# Mutating an antibody Fv against a RelE/ParE family toxin

The target was a RelE/ParE family toxin from a type II toxin-antitoxin system of Prevotellaceae.

Target sequence: MEIKTDALFKKEIKKCIEYALQEFGLKTARKWQTQYKEIKRLLEFMPKRYPIVAHFRNETMEFRGATIMKNFKIIYFYNEEKDIIWLVDLWDLRQDPRKLNIRARRIERKDYH

Starting Fv sequences: VH: QVQLQESGPGLVKPSETLSLTCTVSGFLDSTSKWHWVRQAPGKGLEWLGVISSSGNTLYNTPFTSRLTISVDTSKNQFSLKLSSVTAADTAVYYCAREKNRAFDHWGQGTLVTVSS VL: EIVLTQSPDFQSVTPKEKVTITCRASQSIKRSLHWYQQKPDQSPKLLIKHASTLQSGIPSRFSGSGSGTDFTLTINSLEAEDAATYYCQQSDLMPLTFGQGTKLEIK

The predicted pose of the binder on its target:
Amino acid sequence: MEIKTDALFKKEIKKCIEYALQEFGLKTARKWQTQYKEIKRLLEFMPKRYPIVAHFRNETMEFRGATIMKNFKIIYFYNEEKDIIWLVDLWDLRQDPRKLNIRARRIERKDYH
Amino acid sequence: QVQLQESGPGLVKPSETLSLTCTVSGFLDSTSKWHWVRQAPGKGLEWLGVISSSGNTLYNTPFTSRLTISVDTSKNQFSLKLSSVTAADTAVYYCAREKNRAFDHWGQGTLVTVSS
Amino acid sequence: EIVLTQSPDFQSVTPKEKVTITCRASQSIKRSLHWYQQKPDQSPKLLIKHASTLQSGIPSRFSGSGSGTDFTLTINSLEAEDAATYYCQQSDLMPLTFGQGTKLEIK
């Protein structure tokens, strides 16, 4: 099993942790890092642990979402044939639902092989 | 072509620590996970725990306080330590490779007897 | 914890007959079920992965089917060498669990 990270996800998670440190302090930034580390650990052993995300159309690819820090969701795809997890995006669930639909459409589905 | 072999003492005294090593032919593949499974005489299979190549572990609930699984990638080995053993820990201990969620390679097994 | 219940516990079978072994999960495990064969004094051997996929090197007389909670291992024409104990194992939820085993003997 490999866990790979898309450039979009790397940017978003880094931005969230930096914002947390700057605006809420070290305790909140550490909580982000601890929860992110724990989600990755659970995914290594249970790649289908988290539910399928309804924002995606009825495609054959099953994008899943792991809630982090209550209001955010790590979007990932598990390629069963290759045993690879791709962390593809990080969603702020407080934003307009229409923006989440647009973000879901931009995720390239062919590249998680 | 992957081969796994368990090694360690076959006899352990009660209250002491059971210690086993699994040697993997070739190298510890970074995409595989490494498990310990045991089988008490005449009984079924019991999963003990897993270690990934990154060193992350997960243990079966009854063993969380007594079990340590570790990996040494330079020696192509992963290890089991089970502390405070009793006669109930007498079993054949297997190491196994998980690839794509199934145990596709198993060691030959080693009997560990807990006796005074 | 997901409990896997196998049936039967024991079966005595004539060579060349069809054998069916069942495994029932206490909750849906989708297709995350694997079958192993264990001969006396030997380690387990993977037969079927993901409910129905035959492992490389396993004879085609072995097959698996099912999804959700009900799974079946079939041996279409039993050979003498198939005398063994068979285990199902689920990988949907930690802790990983095994069925209690089904022992096949040859008449």
């Amino acid at each position: 099993m490999e866990i790979k990270t898309d450039a979009l996800f790397k940017k978003e998670i880094k931005k969230c942790i930096e914002y947390a440190l700057q605006e809420f302090g070290l305790k909140t930034a550490r909580k982000w890092q601890t929860q992110y580390k724990e989600i990755k650990r659970l995914l290594e052993f249970m790649p289908k642990r988290y539910p399928i995300v309804a924002h995606f159309r009825n495609e054959t690819m099953e994008f899943r979402g792991a809630t982090i820090m209550k209001n955010f969701k790590i979007i990932y795809f598990y390629n069963e044939e290759k045993d690879i997890i791709w962390l593809v995006d990080l969603w702020d669930l407080r934003q307009d639902p229409r923006k989440l639909n647009i973000r879901a459409r931009r995720i390239e589905r062919k590249d998680y092989h | 072509q992957v081969q796994l072999q368990e090694s360690g003492p076959g006899l352990v005294k009660p209250s002491e620590t059971l210690s086993l090593t699994c040697t993997v032919s070739g190298f510890l593949d970074s995409t595989s996970k490494w498990h310990w499974v045991r089988q008490a005489p005449g009984k079924g299979l019991e999963w003990l725990g897993v270690i990934s190549s990154s060193g992350n572990t997960l243990y079966n609930t009854p063993f969380t306080s007594r079990l340590t699984i570790s990996v040494d990638t330079s020696k192509n080995q992963f290890s089991l330590k089970l502390s405070s053993v009793t006669a109930a820990d007498t079993a054949v201990y297997y190491c196994a490779r998980e690839k794509n969620r199934a145990f596709d390679h198993w060691g030959q097994g080693t009997l560990v007897t807990v006796s005074s | 914890e997901i409990v896997l219940t196998q049936s039967p516990d024991f079966q005595s079978v004539t060579p060349k007959e069809k054998v069916t072994i069942t495994c029932r999960a206490s909750q849906s495990i989708k297709r995350s079920l694997h079958w192993y064969q264990q001969k006396p004094d030997q380690s387990p051997k993977l037969l079927i992965k993901h409910a129905s996929t035959l492992q490389s090197g396993i004879p085609s007389r072995f097959s698996g089917s099912g999804s959700g909670t009900d799974f079946t291992l079939t041996i279409n024409s039993l050979e003498a060498e198939d005398a063994a104990t068979y285990y199902c194992q689920q990988s949907d939820l930690m802790p990983l669990t095994f069925g209690q085993g089904t022992k096949l003997e040859i008449k």

Binder residues carry H: or L: for the heavy or light chain, and target residues have no prefix. Numbering is sequential along each chain and follows no antibody scheme. All structures and binding outcomes were estimated by computation, and none was measured.

The site comprised a helical stretch bearing Arg41, Glu44 and Phe45, the following loop from Met46 to Arg49, the N-terminal Met1 and Glu2, and a charged patch from Glu81 to Asp83. In the starting design, CDR-H2 lay against the helix and CDR-H1 reached the N-terminus. H:Arg101 of CDR-H3 met Phe45 and Pro47, while L:Met94 of CDR-L3 touched Phe45 and Met46. Each variant was compared with its parent, the best design up to that point.

## H:K33V

With H:K33V, predicted binding went down. In CDR-H1, H:Lys33 had rested against Met1, Glu44 and Phe45 and hydrogen-bonded to the Glu44 backbone. Valine, short and without a side-chain donor, only grazed Phe45. The lost reach and hydrogen bond probably outweighed a new salt bridge between H:Arg101 and Asp83. The starting design remained the parent.

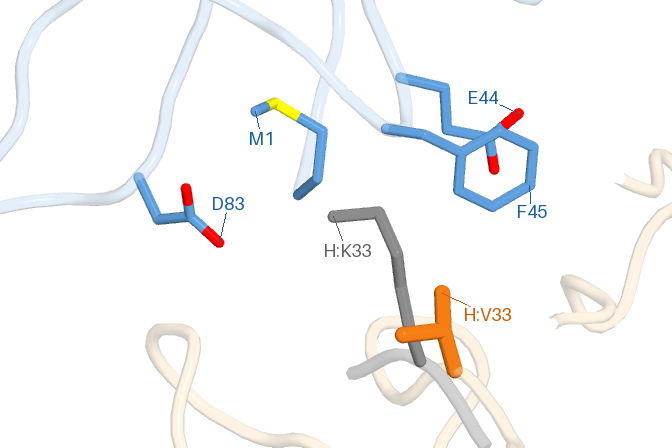
H:K33V with the old side chain in gray, the new one in orange, and target residues Met1, Glu44, Phe45 and Asp83 in blue. The close-ups each come from a single predicted structure, whose polar contacts are dashed; a bond that most other predictions lack is treated as absent in the text.

## H:S54L, H:N56W and H:T57Y

For H:S54L, H:N56W and H:T57Y together, the predicted outcome was a large loss of affinity. In the parent's CDR-H2, H:Ser54 and H:Asn56 had hydrogen-bonded to Glu44, and the H:Thr57 backbone to Arg41. The variant could not be placed reliably on the target, so its contacts were unknown. Three bulky side chains may have crowded the helix, but none could be blamed individually. All were discarded.

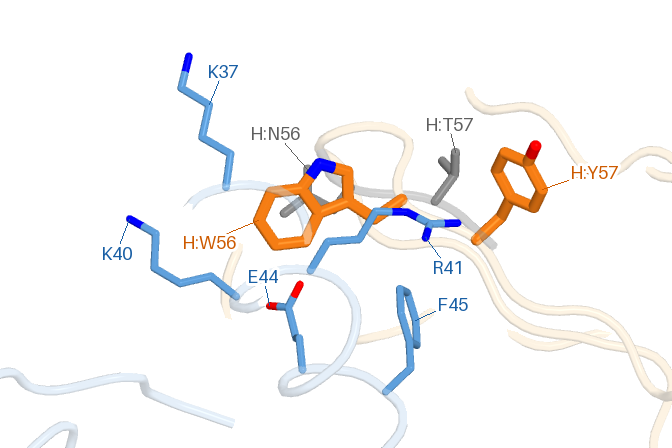
H:N56W and H:T57Y with target residues Lys37, Lys40, Arg41, Glu44 and Phe45.

## H:N56S

In the H:N56S variant, modelled recognition of the target was about equal to the parent's. Serine still lay against Phe45 but gave up the asparagine's contact with Arg41 and its hydrogen bond to Glu44. That bond appeared dispensable, perhaps because H:Ser52 and H:Ser54 also served the same carboxylate. The parent kept its asparagine.

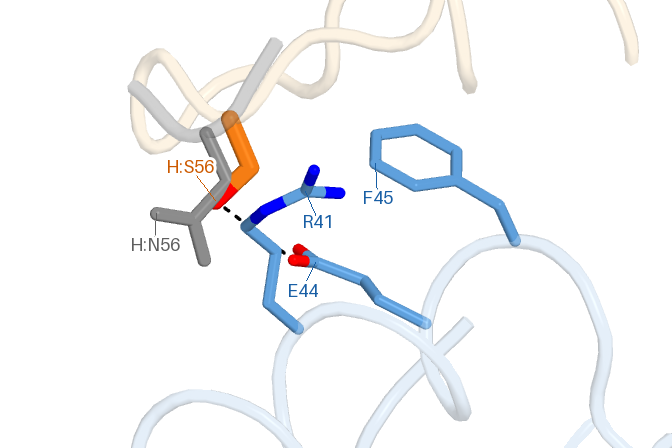
H:N56S beside target residues Arg41, Glu44 and Phe45.

## H:L58M

H:L58M was predicted to make the Fv a more potent binder than its parent. Leucine at this CDR-H2 position had touched only Phe45, whereas methionine reached both Phe45 and Met46. A longer, unbranched side chain plausibly covered this hydrophobic pair more fully. The variant became the parent.

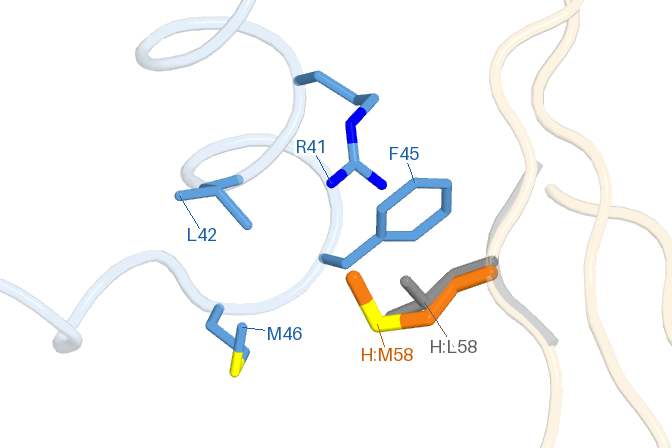
H:L58M with target residues Arg41, Leu42, Phe45 and Met46.

## H:S52Y

With H:S52Y, computed binding fell sharply. H:Ser52 of CDR-H2 had hydrogen-bonded to Glu44 while sitting against Phe45. No dependable model of the mutant complex emerged, leaving no new contacts to compare. One inference was that a phenol ring could not fit where the small hydroxyl had approached the helix. Serine was retained.

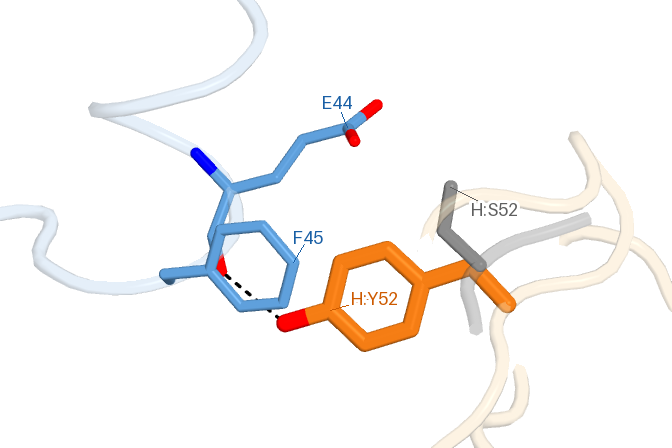
H:S52Y with target residues Glu44 and Phe45.

## H:S52I and L:D92E

The predicted result of pairing H:S52I with L:D92E was a large drop in affinity. H:Ile52 touched Glu44 and Phe45 but could not replace the serine's hydrogen bond. In CDR-L3, L:Glu92 brushed Lys48, where aspartate had made no consistent contact. H:Thr31 also lost contact with Glu2, and H:Lys33 its packing against Glu44, although H:Glu98 no longer sat near the like-charged Asp83. Given H:S52Y, position 52 was the likelier cause, but the mutations were not separated. Neither was kept.

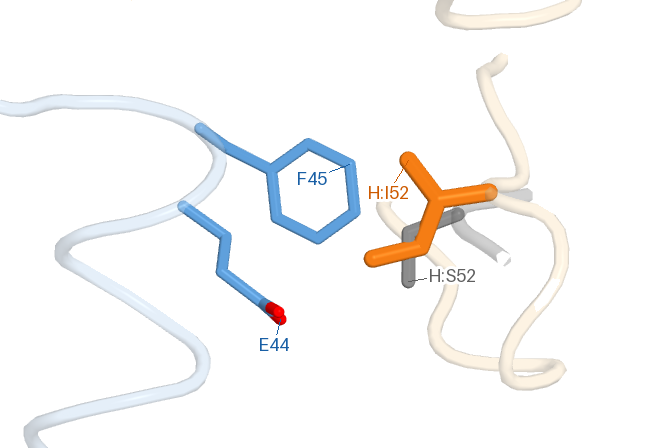
H:S52I beside target residues Glu44 and Phe45.

## H:R101G

In the H:R101G variant, predicted recognition was far poorer than in the parent. The arginine had hydrogen-bonded to the Phe45 backbone and leaned on Pro47 and Asp83. Glycine made no lasting contact, and the Fv shifted on the target.

New interactions appeared, including a salt bridge from L:Arg31 to Glu81, but H:Thr31 lost Met1 and Glu2, and H:Lys33 lost its bond to the Glu44 backbone. The arginine therefore seemed to help position the whole Fv, and it was retained.

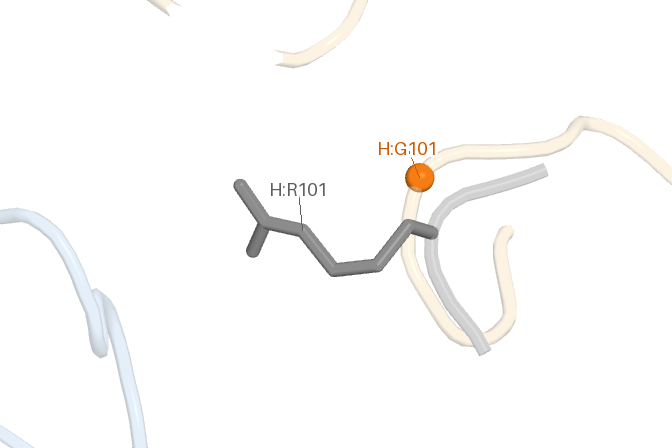
H:R101G, with the old binder laid onto the new pose.

## H:N100A and H:F103L

H:N100A and H:F103L together made the Fv a stronger binder in the prediction. Both lay in CDR-H3. H:Asn100 had skimmed Lys82 and Asp83, and alanine skimmed only Asp83, while neither residue at H:103 engaged the target consistently. These local contacts did not explain the gain. L:Leu93 newly settled against Met46, suggesting an indirect adjustment of the loops that could not be assigned to either mutation. Both were carried forward.

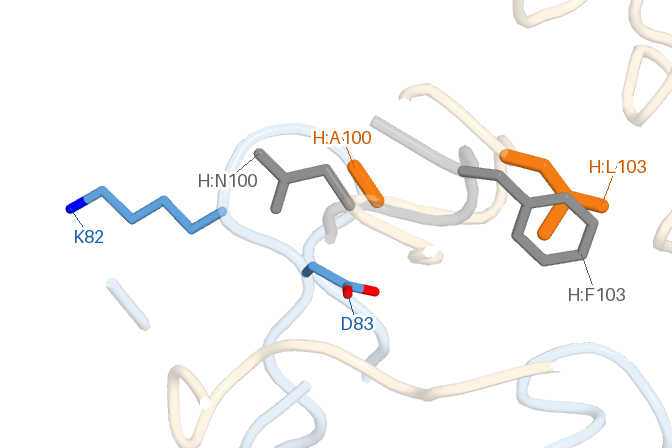
H:N100A and H:F103L with target residues Lys82 and Asp83.

## H:T31K, H:A100Y and L:S91I

With H:T31K, H:A100Y and L:S91I, predicted binding went up. In CDR-H1, H:Lys31 kept the threonine's main-chain hydrogen bond with Met1 and its contact with Glu2, and its positive charge added a salt bridge to Glu2. H:Tyr100 spread across Glu81, Lys82 and Asp83, a patch that alanine had hardly reached. L:Ile91 in CDR-L3, like the serine before it, had no regular target partner. Either heavy-chain change could have helped, but no mutation was isolated. All three entered the parent.

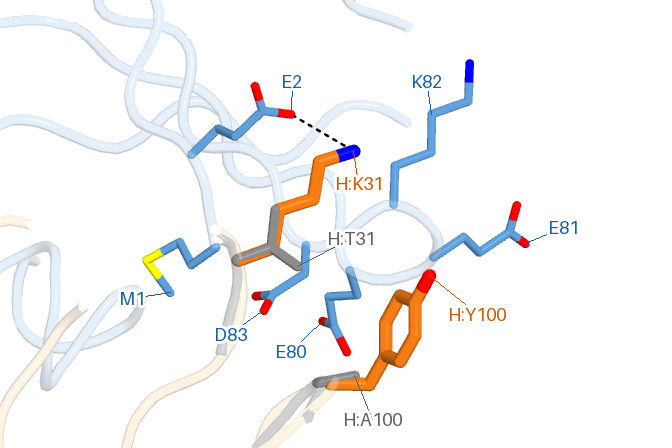
H:T31K and H:A100Y with target residues Met1, Glu2 and Glu80 to Asp83.

## H:Y100I

For H:Y100I, the predicted outcome was essentially no change in affinity. Isoleucine stayed against Asp83 but let go of Glu81 and Lys82. The tyrosine's wider footprint thus seemed to add little, which argued against crediting the previous gain to its aromatic ring. The parent kept H:Tyr100.

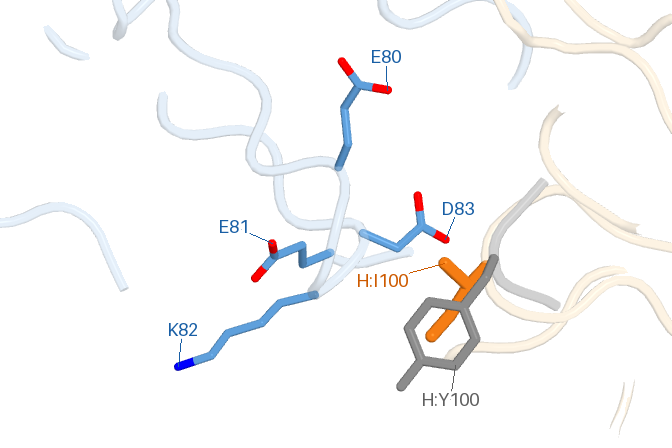
H:Y100I with target residues Glu80, Glu81, Lys82 and Asp83.

## H:S54R

In the H:S54R variant, computed recognition roughly matched the parent's. The serine's hydrogen bond to Glu44 gave way to packing and a salt bridge with the same residue. The charge pair may only have repaid the cost of ordering and desolvating a long side chain. The mutation was not adopted.

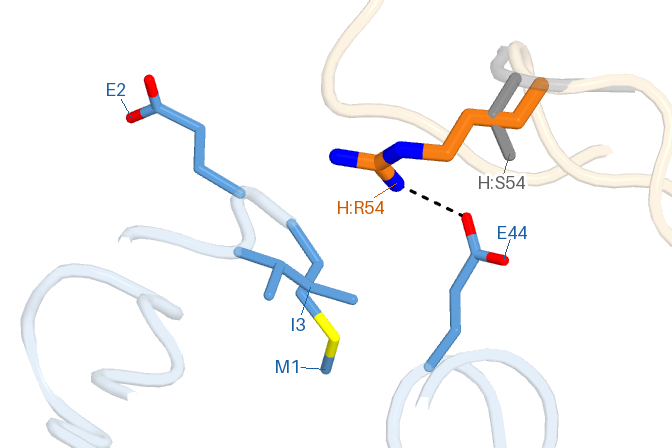
H:S54R with target residues Met1, Glu2, Ile3 and Glu44.

## H:S54A and H:R101G

H:S54A with H:R101G was predicted to leave the Fv far less potent at binding. Alanine lacked the hydroxyl that had bonded to Glu44, and glycine gave up the Phe45 backbone and Pro47. H:Lys31 also lost its hold on Met1 and Glu2, salt bridge included. This resembled H:R101G alone, which could have accounted for the decline, so the cost of H:S54A remained unknown. The parent was unchanged.

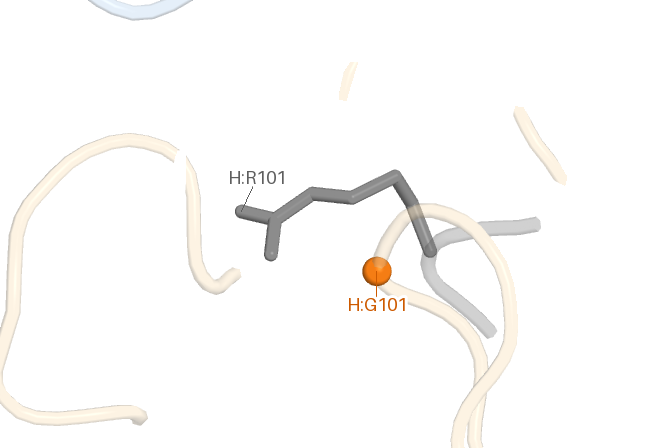
The H:R101G site, with the old binder superimposed on the new pose.

## H:S30R, H:S32R and H:R101G

With H:S30R, H:S32R and H:R101G, modelled binding dropped steeply. Neither new CDR-H1 arginine found a stable target partner, nor had the serines. Glycine again removed the contacts with Phe45 and Pro47. Packing was also lost between H:Lys33 and Glu44, H:Tyr100 and Lys82, and L:Lys30 and Lys48. Positive charge added elsewhere apparently could not replace H:Arg101, and the variant was set aside.

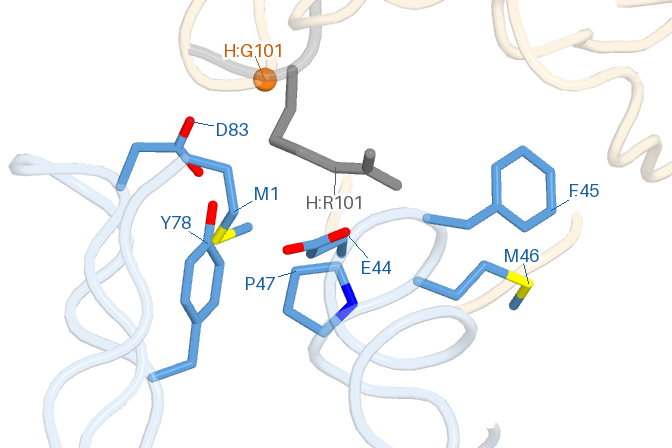
H:R101G with target residues Met1, Glu44 to Pro47, Tyr78 and Asp83.

## H:N56F

The prediction for H:N56F was about the same affinity as the parent's. Phenylalanine gave up the hydrogen bond to Glu44 and lay along the helix against Lys37, Arg41, Glu44 and Phe45. Together with H:N56S, this suggested a tolerant position where neither the bond nor extra surface mattered much. Asparagine stayed.

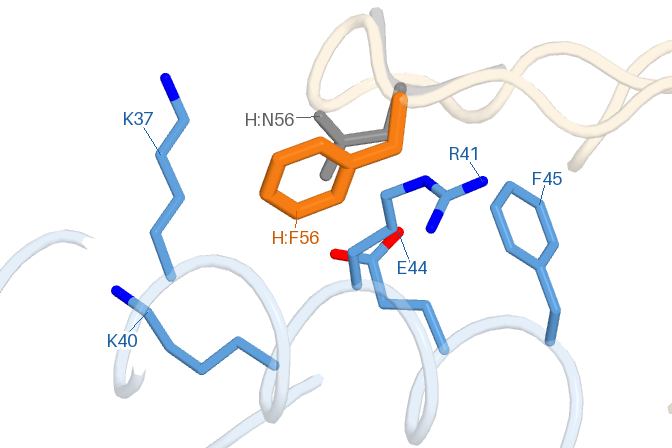
H:N56F beside target residues Lys37, Lys40, Arg41, Glu44 and Phe45.

## H:S52R, L:D92S and L:L93I

In the variant combining H:S52R, L:D92S and L:L93I, predicted recognition was much poorer than in the parent. H:Arg52 replaced the serine's hydrogen bond to Glu44 with a salt bridge and bonded to the Met1 backbone. L:Ser92 hydrogen-bonded to Lys48, which aspartate had only brushed, and L:Lys30 traded its contact with Lys48 for a salt bridge to Glu62.

However, H:Ser54 lost its bond to Glu44, H:Lys33 lost its packing there, and H:Glu98 came near the like-charged Asp83. L:Ile93 also lacked the leucine's contact with Met46. Disruption by a larger residue at H:52 would fit the tyrosine and isoleucine results, although the light-chain changes may have contributed. None was kept.

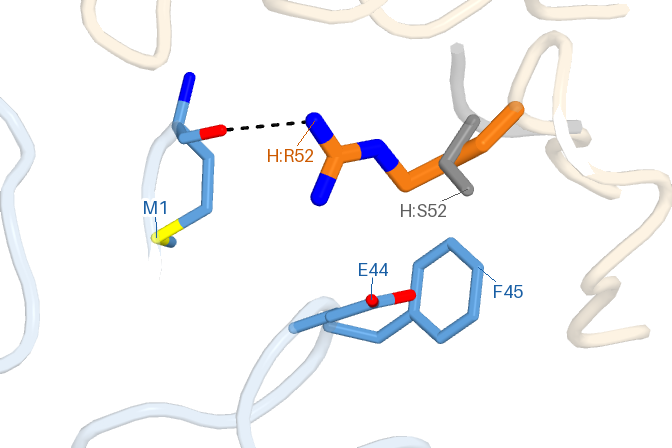
H:S52R with target residues Met1, Glu44 and Phe45.

## L:M94F

L:M94F was predicted to make the Fv a weaker binder than its parent. Phenylalanine touched Phe45 and Met46 as methionine had, but both H:Met58 and L:Leu93 lost contact with Met46. The rigid ring may have disturbed a cluster that flexible methionine accommodated. Methionine was retained.

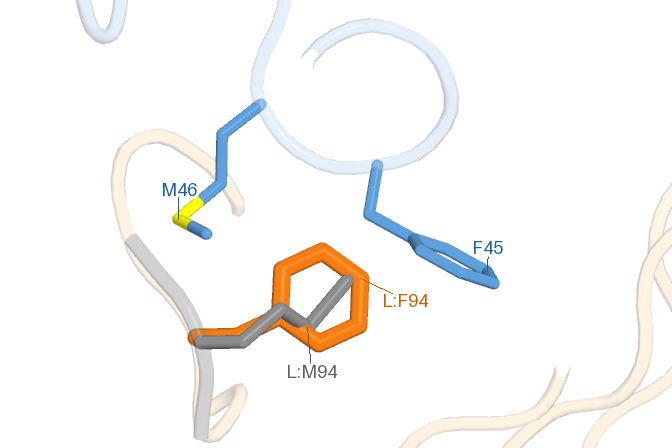
L:M94F beside target residues Phe45 and Met46.

## The design with H:T31K, H:L58M, H:N100Y, H:F103L and L:S91I

The best design carried these five mutations, with H:Tyr100 reached by way of alanine. Its interface was modelled with confidence, and its predicted binding was far better than that of the starting design.

Final Fv sequences: VH: QVQLQESGPGLVKPSETLSLTCTVSGFLDSKSKWHWVRQAPGKGLEWLGVISSSGNTMYNTPFTSRLTISVDTSKNQFSLKLSSVTAADTAVYYCAREKYRALDHWGQGTLVTVSS VL: EIVLTQSPDFQSVTPKEKVTITCRASQSIKRSLHWYQQKPDQSPKLLIKHASTLQSGIPSRFSGSGSGTDFTLTINSLEAEDAATYYCQQIDLMPLTFGQGTKLEIK

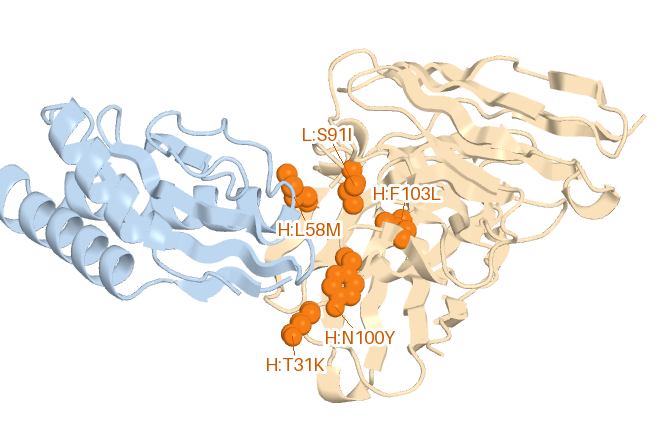
The whole final complex, with the target in pale blue, the binder in pale orange and side chains that differ from the start as orange spheres.

## What the predictions favored

The predictions favored an interface centered on Glu44 and Phe45. Long, basic side chains at H:Lys33 and H:Arg101 reached the backbone of these residues, while the small hydroxyl of H:Ser52 bonded to Glu44. Around Phe45 and Met46, the preferred partners were aliphatic or flexible hydrophobic residues: H:Met58, L:Leu93 and L:Met94.

At the edges, a lysine at H:31 facing Glu2 and a sizeable residue at H:100 against Asp83 accompanied better predicted binding, although their separate contributions were unresolved, as were those of H:Leu103 and L:Ile91. H:54 accepted arginine, and H:56 serine or phenylalanine, without benefit.

The predictions argued against shortening H:Lys33, removing the H:Arg101 side chain, enlarging H:Ser52, placing phenylalanine at L:94 or loading CDR-H2 with several bulky residues at once. New salt bridges did not restore predicted binding when the central contacts were disturbed.